User: The target is a bacterial putative DNA-binding protein: MMGKRILEDHDAWMRDDMQYREAYEALEPEFAVAEALVKARSEAGMTQADVAALLGVKQPAVARIEAGKNVSLKTLEKYAKALGRRIKIDLVHI

The starting nanobody is: QVQLVESGGGLVQVGGSLRLSCVVSGSSFSDALVGWYRQAPGKRREMVADILSDDSTDYAGSVKGRFTISRDNAKKTSYLQMNNVKPEDTGVYYCRLLSERNYWGQGTQVTVSS

Expert: Every structure and binding outcome discussed here is computed, not measured.

User: Numbering each chain sequentially, the first binder edit is S to A at position 99. The S99 backbone hydrogen-bonds to target R41. Is this design predicted to bind less well than the start, our reference?

Expert: No, about as well. A99 keeps that bond, which needs no serine hydroxyl, although binder D50 loses its salt bridge to target R64. The reference stays.

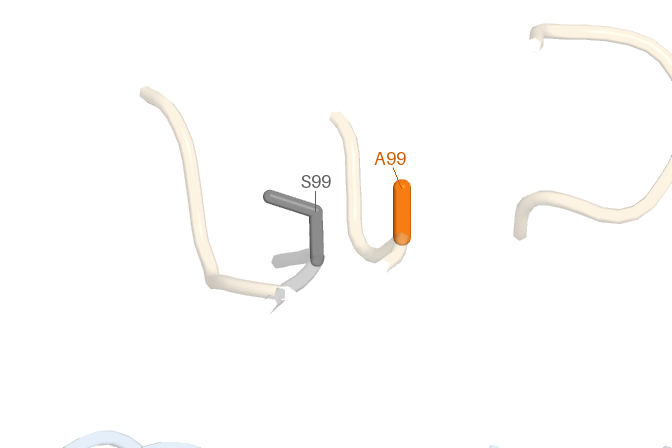
S to A at position 99, with no target residue near enough to draw; close-ups show old side chains gray, new ones orange and target residues blue. Only one of the repeated predictions is pictured each time, with dashes for its possible hydrogen bonds; the text follows the consensus of the predictions, so the two can differ.

User: Binder D54, in CDR2, rests against target P60. Is D to M at position 54 predicted to be worse for binding?

Expert: No, roughly equivalent. M54 finds no steady contact. Binder S56 gains hydrogen bonding to target R64, perhaps offsetting the bond binder S53 loses to target Q59.

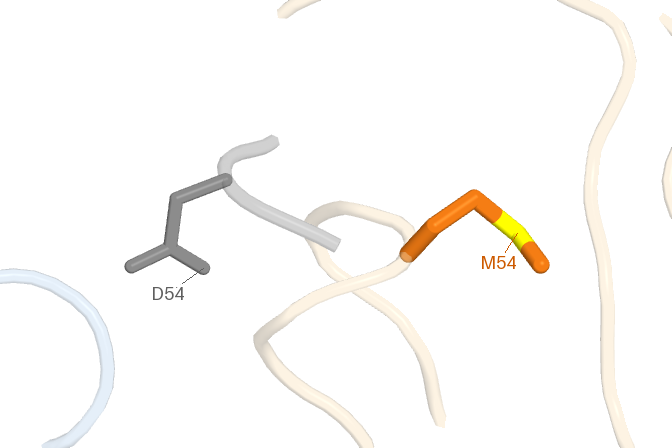
D to M at position 54, with the old binder overlaid on the new pose and no target residue near enough to draw.

User: Is replacing that same P60 contact through D to Q at position 54 expected to enhance or reduce affinity?

Expert: Neither is expected. Q54 also lacks a steady partner, and the same hydrogen bonds are traded. Its contact with target P60 seems dispensable.

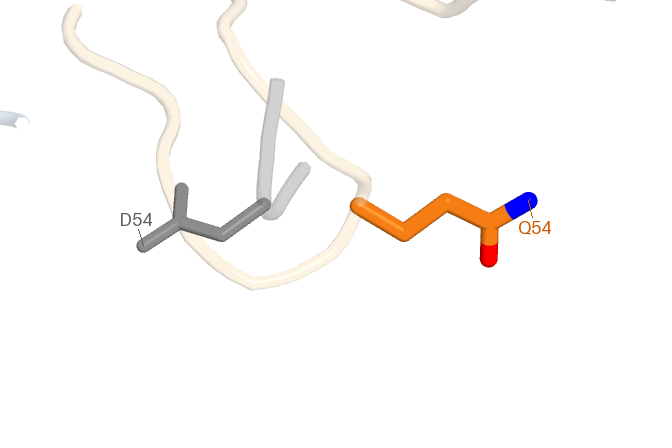
D to Q at position 54, with the old binder overlaid on the new pose and no target residue in range.

User: Next come D to K at position 54 and R to K at position 101, in CDR3, where R101 grazes target V38. Does this bind less well in the model?

Expert: No, predicted binding is about level. The pose shifts, K54 has no lasting contact, and K101 still grazes target V38. Position 54 apparently tolerates even reversed charge.

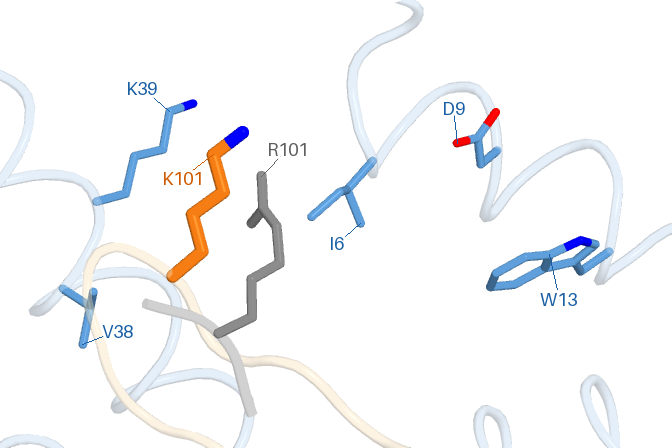
R to K at position 101, with target I6, D9, W13, V38 and K39.

User: Take L to K at position 52, D to W at position 54 and N to K at position 102. L52 lies against target P60 and R64, D54 against P60, and N102 skims target A34, E35 and V38. Is binding worse?

Expert: Yes, it is predicted to be far worse. No reliable pose emerges to give new contacts. Lysine beside target R64 may be repelled, but no edit can be blamed individually.

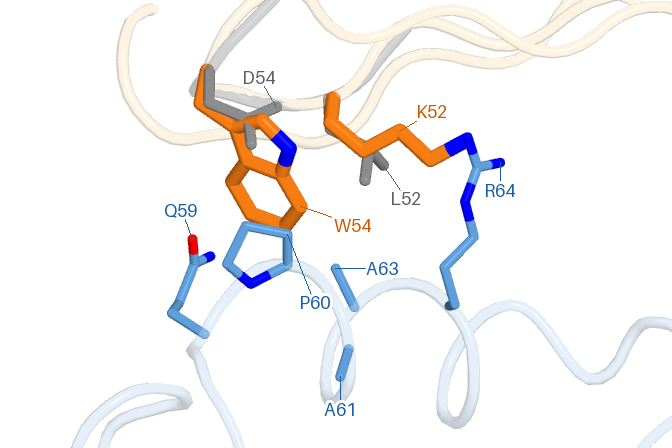
L to K at position 52 and D to W at position 54, overlaid on the earlier pose, with target Q59, P60, A61, A63 and R64.

User: What about L to M at position 98, E to P at position 100 and R to Y at position 101? L98 nestles against target V38, E66 and A67; E100 brushes target V38 and S42, and R101 brushes V38. Should affinity rise or fall?

Expert: It is expected to fall, and the pose is uncertain. Methionine may fit poorly, or proline may constrain CDR3; their effects cannot be separated.

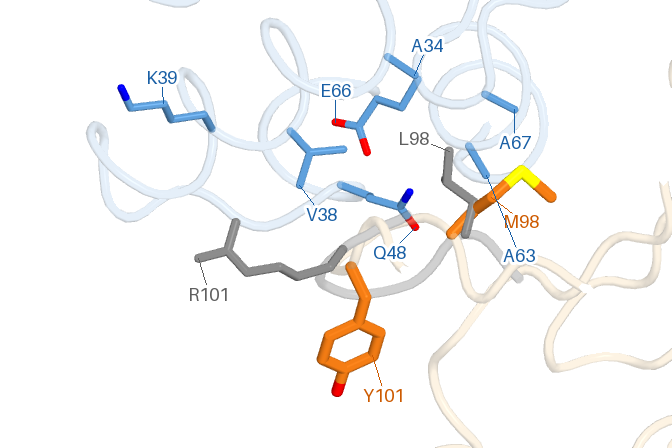
L to M at position 98 and R to Y at position 101, with target residues including V38, E66 and A67.

User: Binder S56 only just reaches target R64. Does S to T at position 56 weaken binding?

Expert: No, the prediction is about the same. T56 keeps that marginal contact, so its extra methyl group seems to add little.

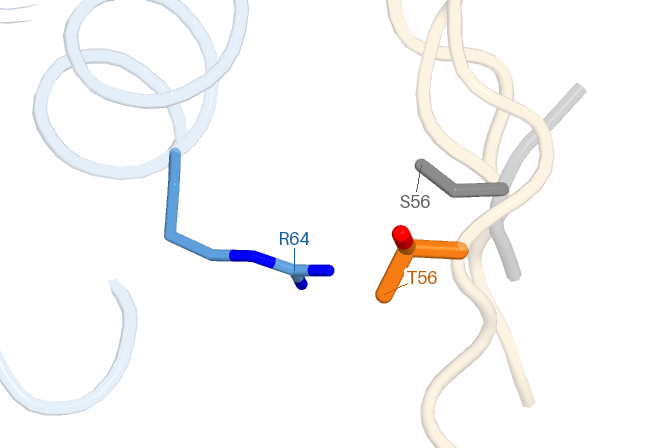
S to T at position 56, with target R64.

User: Is L to E at position 52, replacing the leucine against target P60 and R64, worse for binding?

Expert: Yes, it is modelled as worse, with no dependable pose. Glutamate might have paired with target R64, but both designs with a charge here fare badly, suggesting that nonpolar packing matters more.

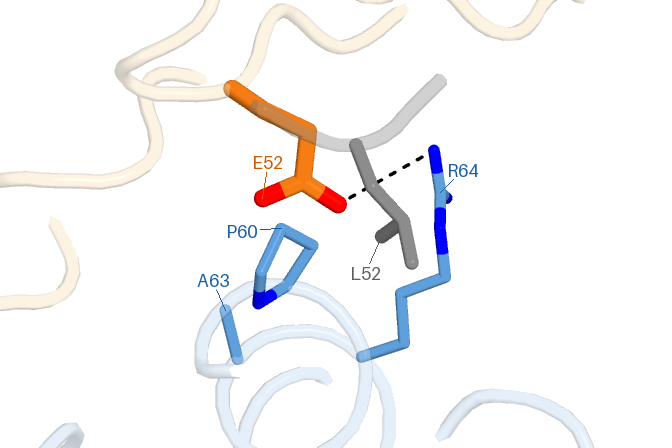
L to E at position 52, with target P60, A63 and R64.

User: Binder D31, in CDR1, lightly touches target Q48 and Q59. Is D to H at position 31 expected to enhance or reduce affinity?

Expert: It is expected to reduce it. The binder's placement becomes uncertain, and those faint contacts do not explain the loss.

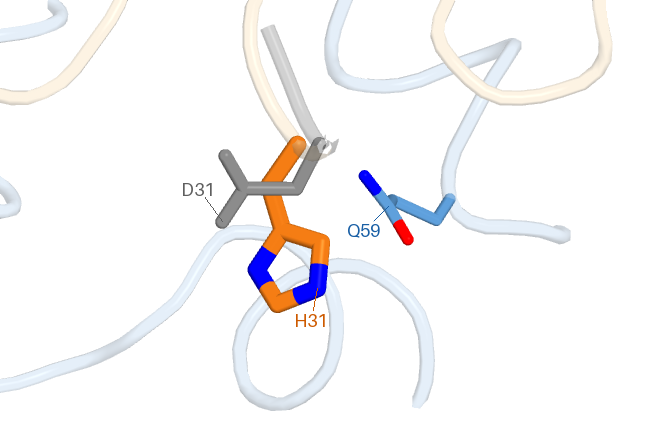
D to H at position 31, with target Q59.

User: Does L to F at position 98, where leucine meets target V38, E66 and A67, make the design bind less well?

Expert: Yes, less well in the prediction, without a trustworthy pose. A rigid aromatic ring may be too bulky for this spot between target helices.

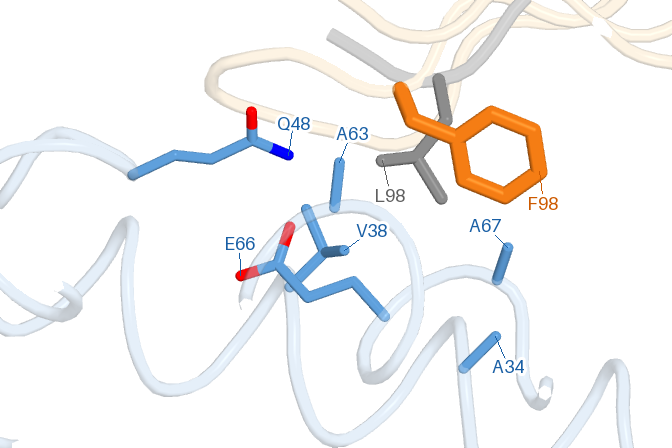
L to F at position 98, with target A34, V38, Q48, A63, E66 and A67.

User: Consider D to S at position 31, D to L at position 50 and R to L at position 101. D31 skims target Q48 and Q59, R101 skims target V38, and D50 forms salt bridges with target R64 and K69. Is this worse?

Expert: Yes, predicted binding is worse and the pose unresolved. Removing the acid facing those basic residues is a plausible cause, though it is not isolated.

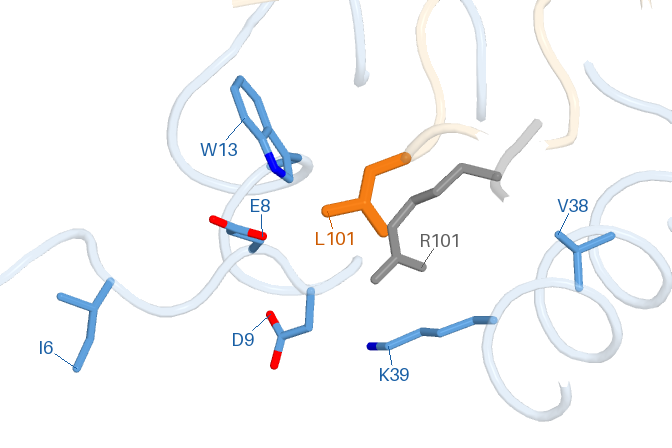
R to L at position 101, with target residues including W13, V38 and K39.

User: The reference is still the start. How about D to N at position 58 with R to N at position 101? D58 forms a salt bridge with target K69, while R101 grazes target V38. Should affinity rise or fall?

Expert: It is expected to rise, and both edits enter the reference. The pose shifts, with N58 brushing target R64 and N101 brushing target V38. Binder D50 also loses its bridge to target K69, while binder E100 gains a salt bridge and backbone hydrogen bond to target R41. The benefit may come from this rearrangement, since neither asparagine touches much.

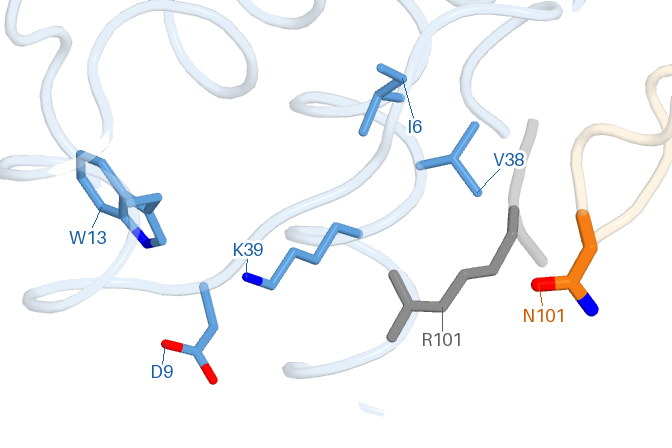
R to N at position 101, with target I6, D9, W13, V38 and K39.

User: Binder L98 now sits against target A63, E66 and A67. With L to I at position 98, does the design bind less well than the reference?

Expert: No, it is predicted to bind far better and becomes the reference. I98 lies against target E66 and A67. Binder N102 gains a hydrogen bond to target E35 and packing against V38, while the binder's S99 backbone takes over target R41 from E100. Isoleucine branches closer to the backbone, which may seat CDR3 more favorably.

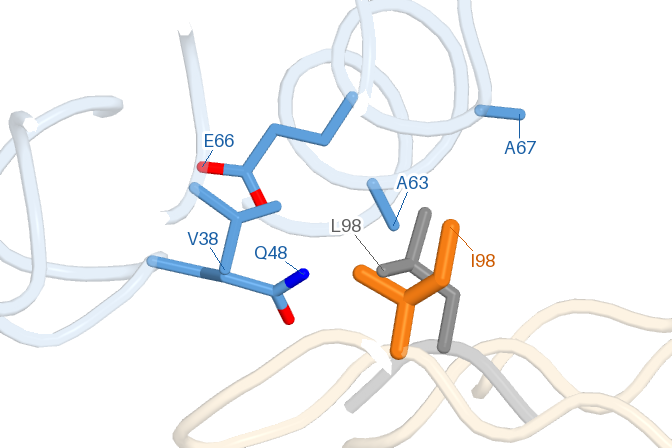
L to I at position 98, with target V38, Q48, A63, E66 and A67.

User: Now take L to F at position 52, S to A at position 99 and N to S at position 102. L52 contacts target P60 and R64, the S99 backbone bonds to target R41, and N102 engages target E35 and V38. Is binding worse?

Expert: No, it is predicted to be better, and all three edits carry forward. In a shifted pose, F52 spreads across target A63, R64 and A67, while A99 and S102 preserve their predecessors' contacts. In the binder framework, Y37 gains packing against target L27, and R44 bonds to the backbone of target E25. The broad ring may suit a helix face with small alanines, but its contribution is not isolated.

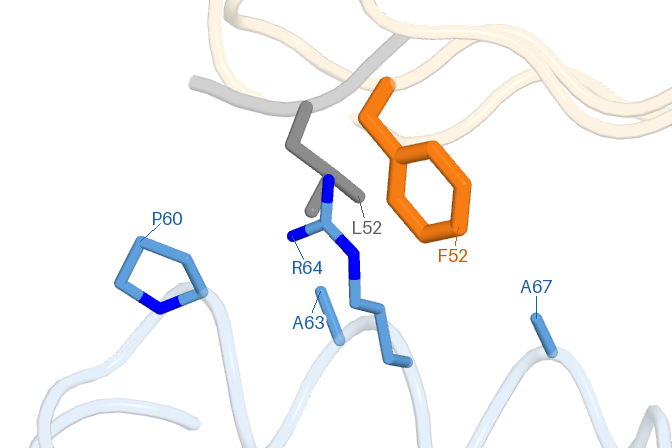
L to F at position 52, with target P60, A63, R64 and A67.

User: What of S to G at position 56, I to P at position 98 and S to G at position 102? In this reference, S56 hydrogen-bonds to target R64, I98 meets target V38 and E66, and S102 bonds to target E35 and touches V38. Is that enhancing or reducing?

Expert: It is expected to reduce affinity greatly, and no credible pose appears. The glycines remove hydrogen-bonding hydroxyls, and proline restricts the backbone; any of these could contribute.

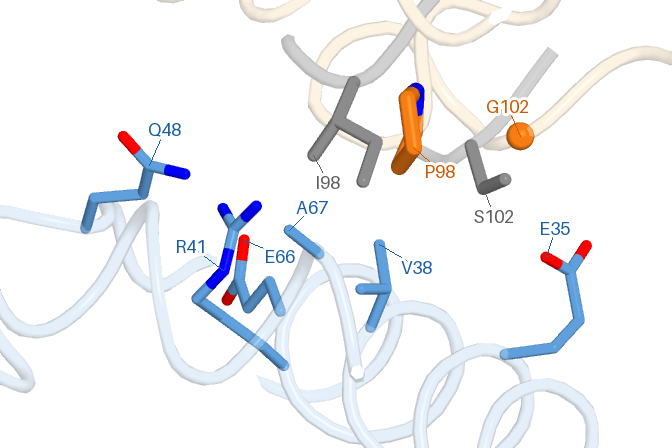
I to P at position 98 and S to G at position 102, overlaid on the earlier pose, with target residues including E35, V38 and E66.

User: Suppose D to S at position 31 accompanies I to L at position 98. D31 grazes target Q59, and I98 contacts target V38 and E66. Does this bind less well?

Expert: No, about as well in the model, so the reference stays. S31 has no steady contact, L98 keeps isoleucine's partners, and target R41 switches from binder A99 to E100. Isoleucine's earlier advantage may depend on the surrounding sequence and pose, although the edit at 31 clouds the comparison.

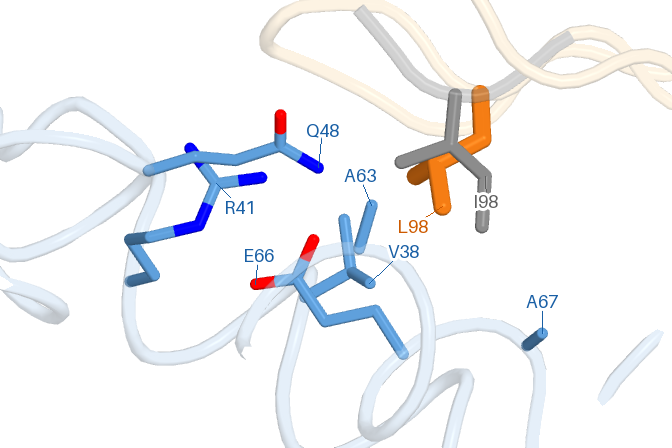
I to L at position 98, with target V38, R41, Q48, A63, E66 and A67.

User: Another design has L to K at position 33, D to R at position 50 and S to N at position 102. L33 rests on target A67, which D50 only brushes, and S102 engages target E35 and V38. Is it worse?

Expert: Yes, predicted binding is far worse, with no reliable pose. Asparagine at 102 is accommodated in an earlier reference, so suspicion falls on the new positive charges, which target R64 and K69 may repel.

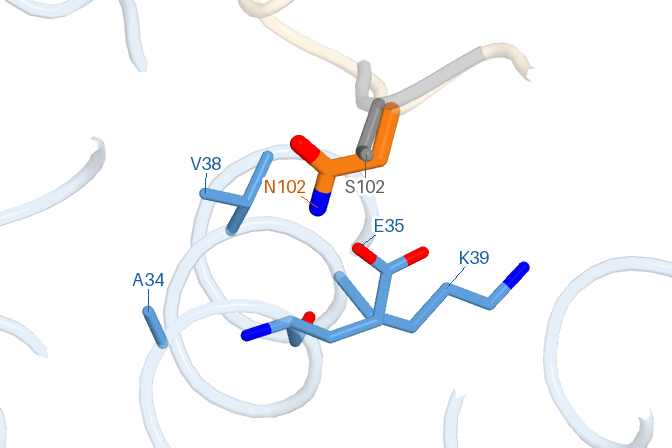
S to N at position 102, overlaid on the earlier pose, with target A34, E35, V38 and K39.

User: Is L to Y at position 33, again replacing the leucine on target A67, expected to enhance or reduce affinity?

Expert: Neither is expected, and the reference stays. Y33 still rests on target A67, so a larger uncharged side chain seems acceptable. Target K69 gains a salt bridge with binder D50 and packing with F52, but loses contact with binder M47.

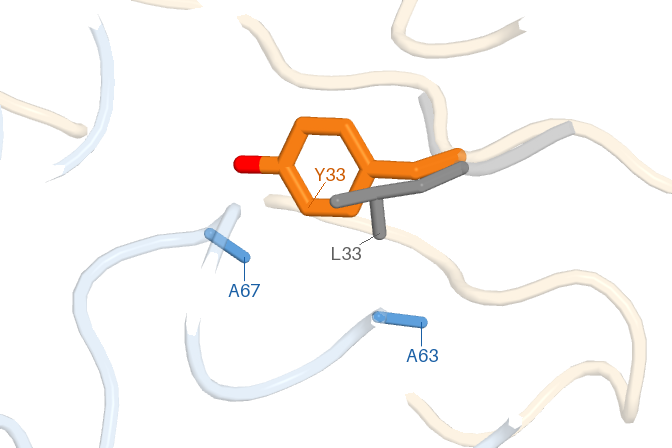
L to Y at position 33, with target A63 and A67.

User: Which design is best overall, and what does this target want?

Expert: The current reference, predicted to bind far better than the start, carries the new residues F52, N58, I98, A99, N101 and S102: QVQLVESGGGLVQVGGSLRLSCVVSGSSFSDALVGWYRQAPGKRREMVADIFSDDSTNYAGSVKGRFTISRDNAKKTSYLQMNNVKPEDTGVYYCRLIAENSYWGQGTQVTVSS

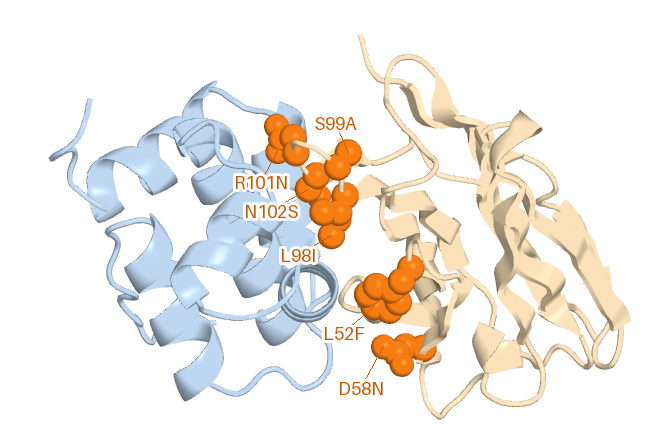
The final complex, with the target pale blue, the binder pale orange and side chains that differ from the start as orange spheres.

The predictions favor nonpolar packing along target A63, R64 and A67, with phenylalanine or leucine at binder position 52 and leucine or tyrosine at 33. Binder position 98 favors a branched aliphatic side chain against target V38 and E66: isoleucine, or leucine in some settings.

Around these, the predictions favor polar contacts. Binder S56 bonds to target R64, binder N101 to target S42, and binder R96, S102 and W104 to target E35. The CDR3 backbone holds target R41 with either serine or alanine at binder position 99. Framework residues Y37, R44, R45 and M47 cover the target's stretch from E25 to F31, while binder position 54 tolerates varied side chains.

The predictions argue against glutamate at binder position 52, phenylalanine at 98 and histidine at 31. Less certainly, because the edits come in combinations, they disfavor positive charge at 33, 50 or 52, and proline or glycine in the contacting part of CDR3.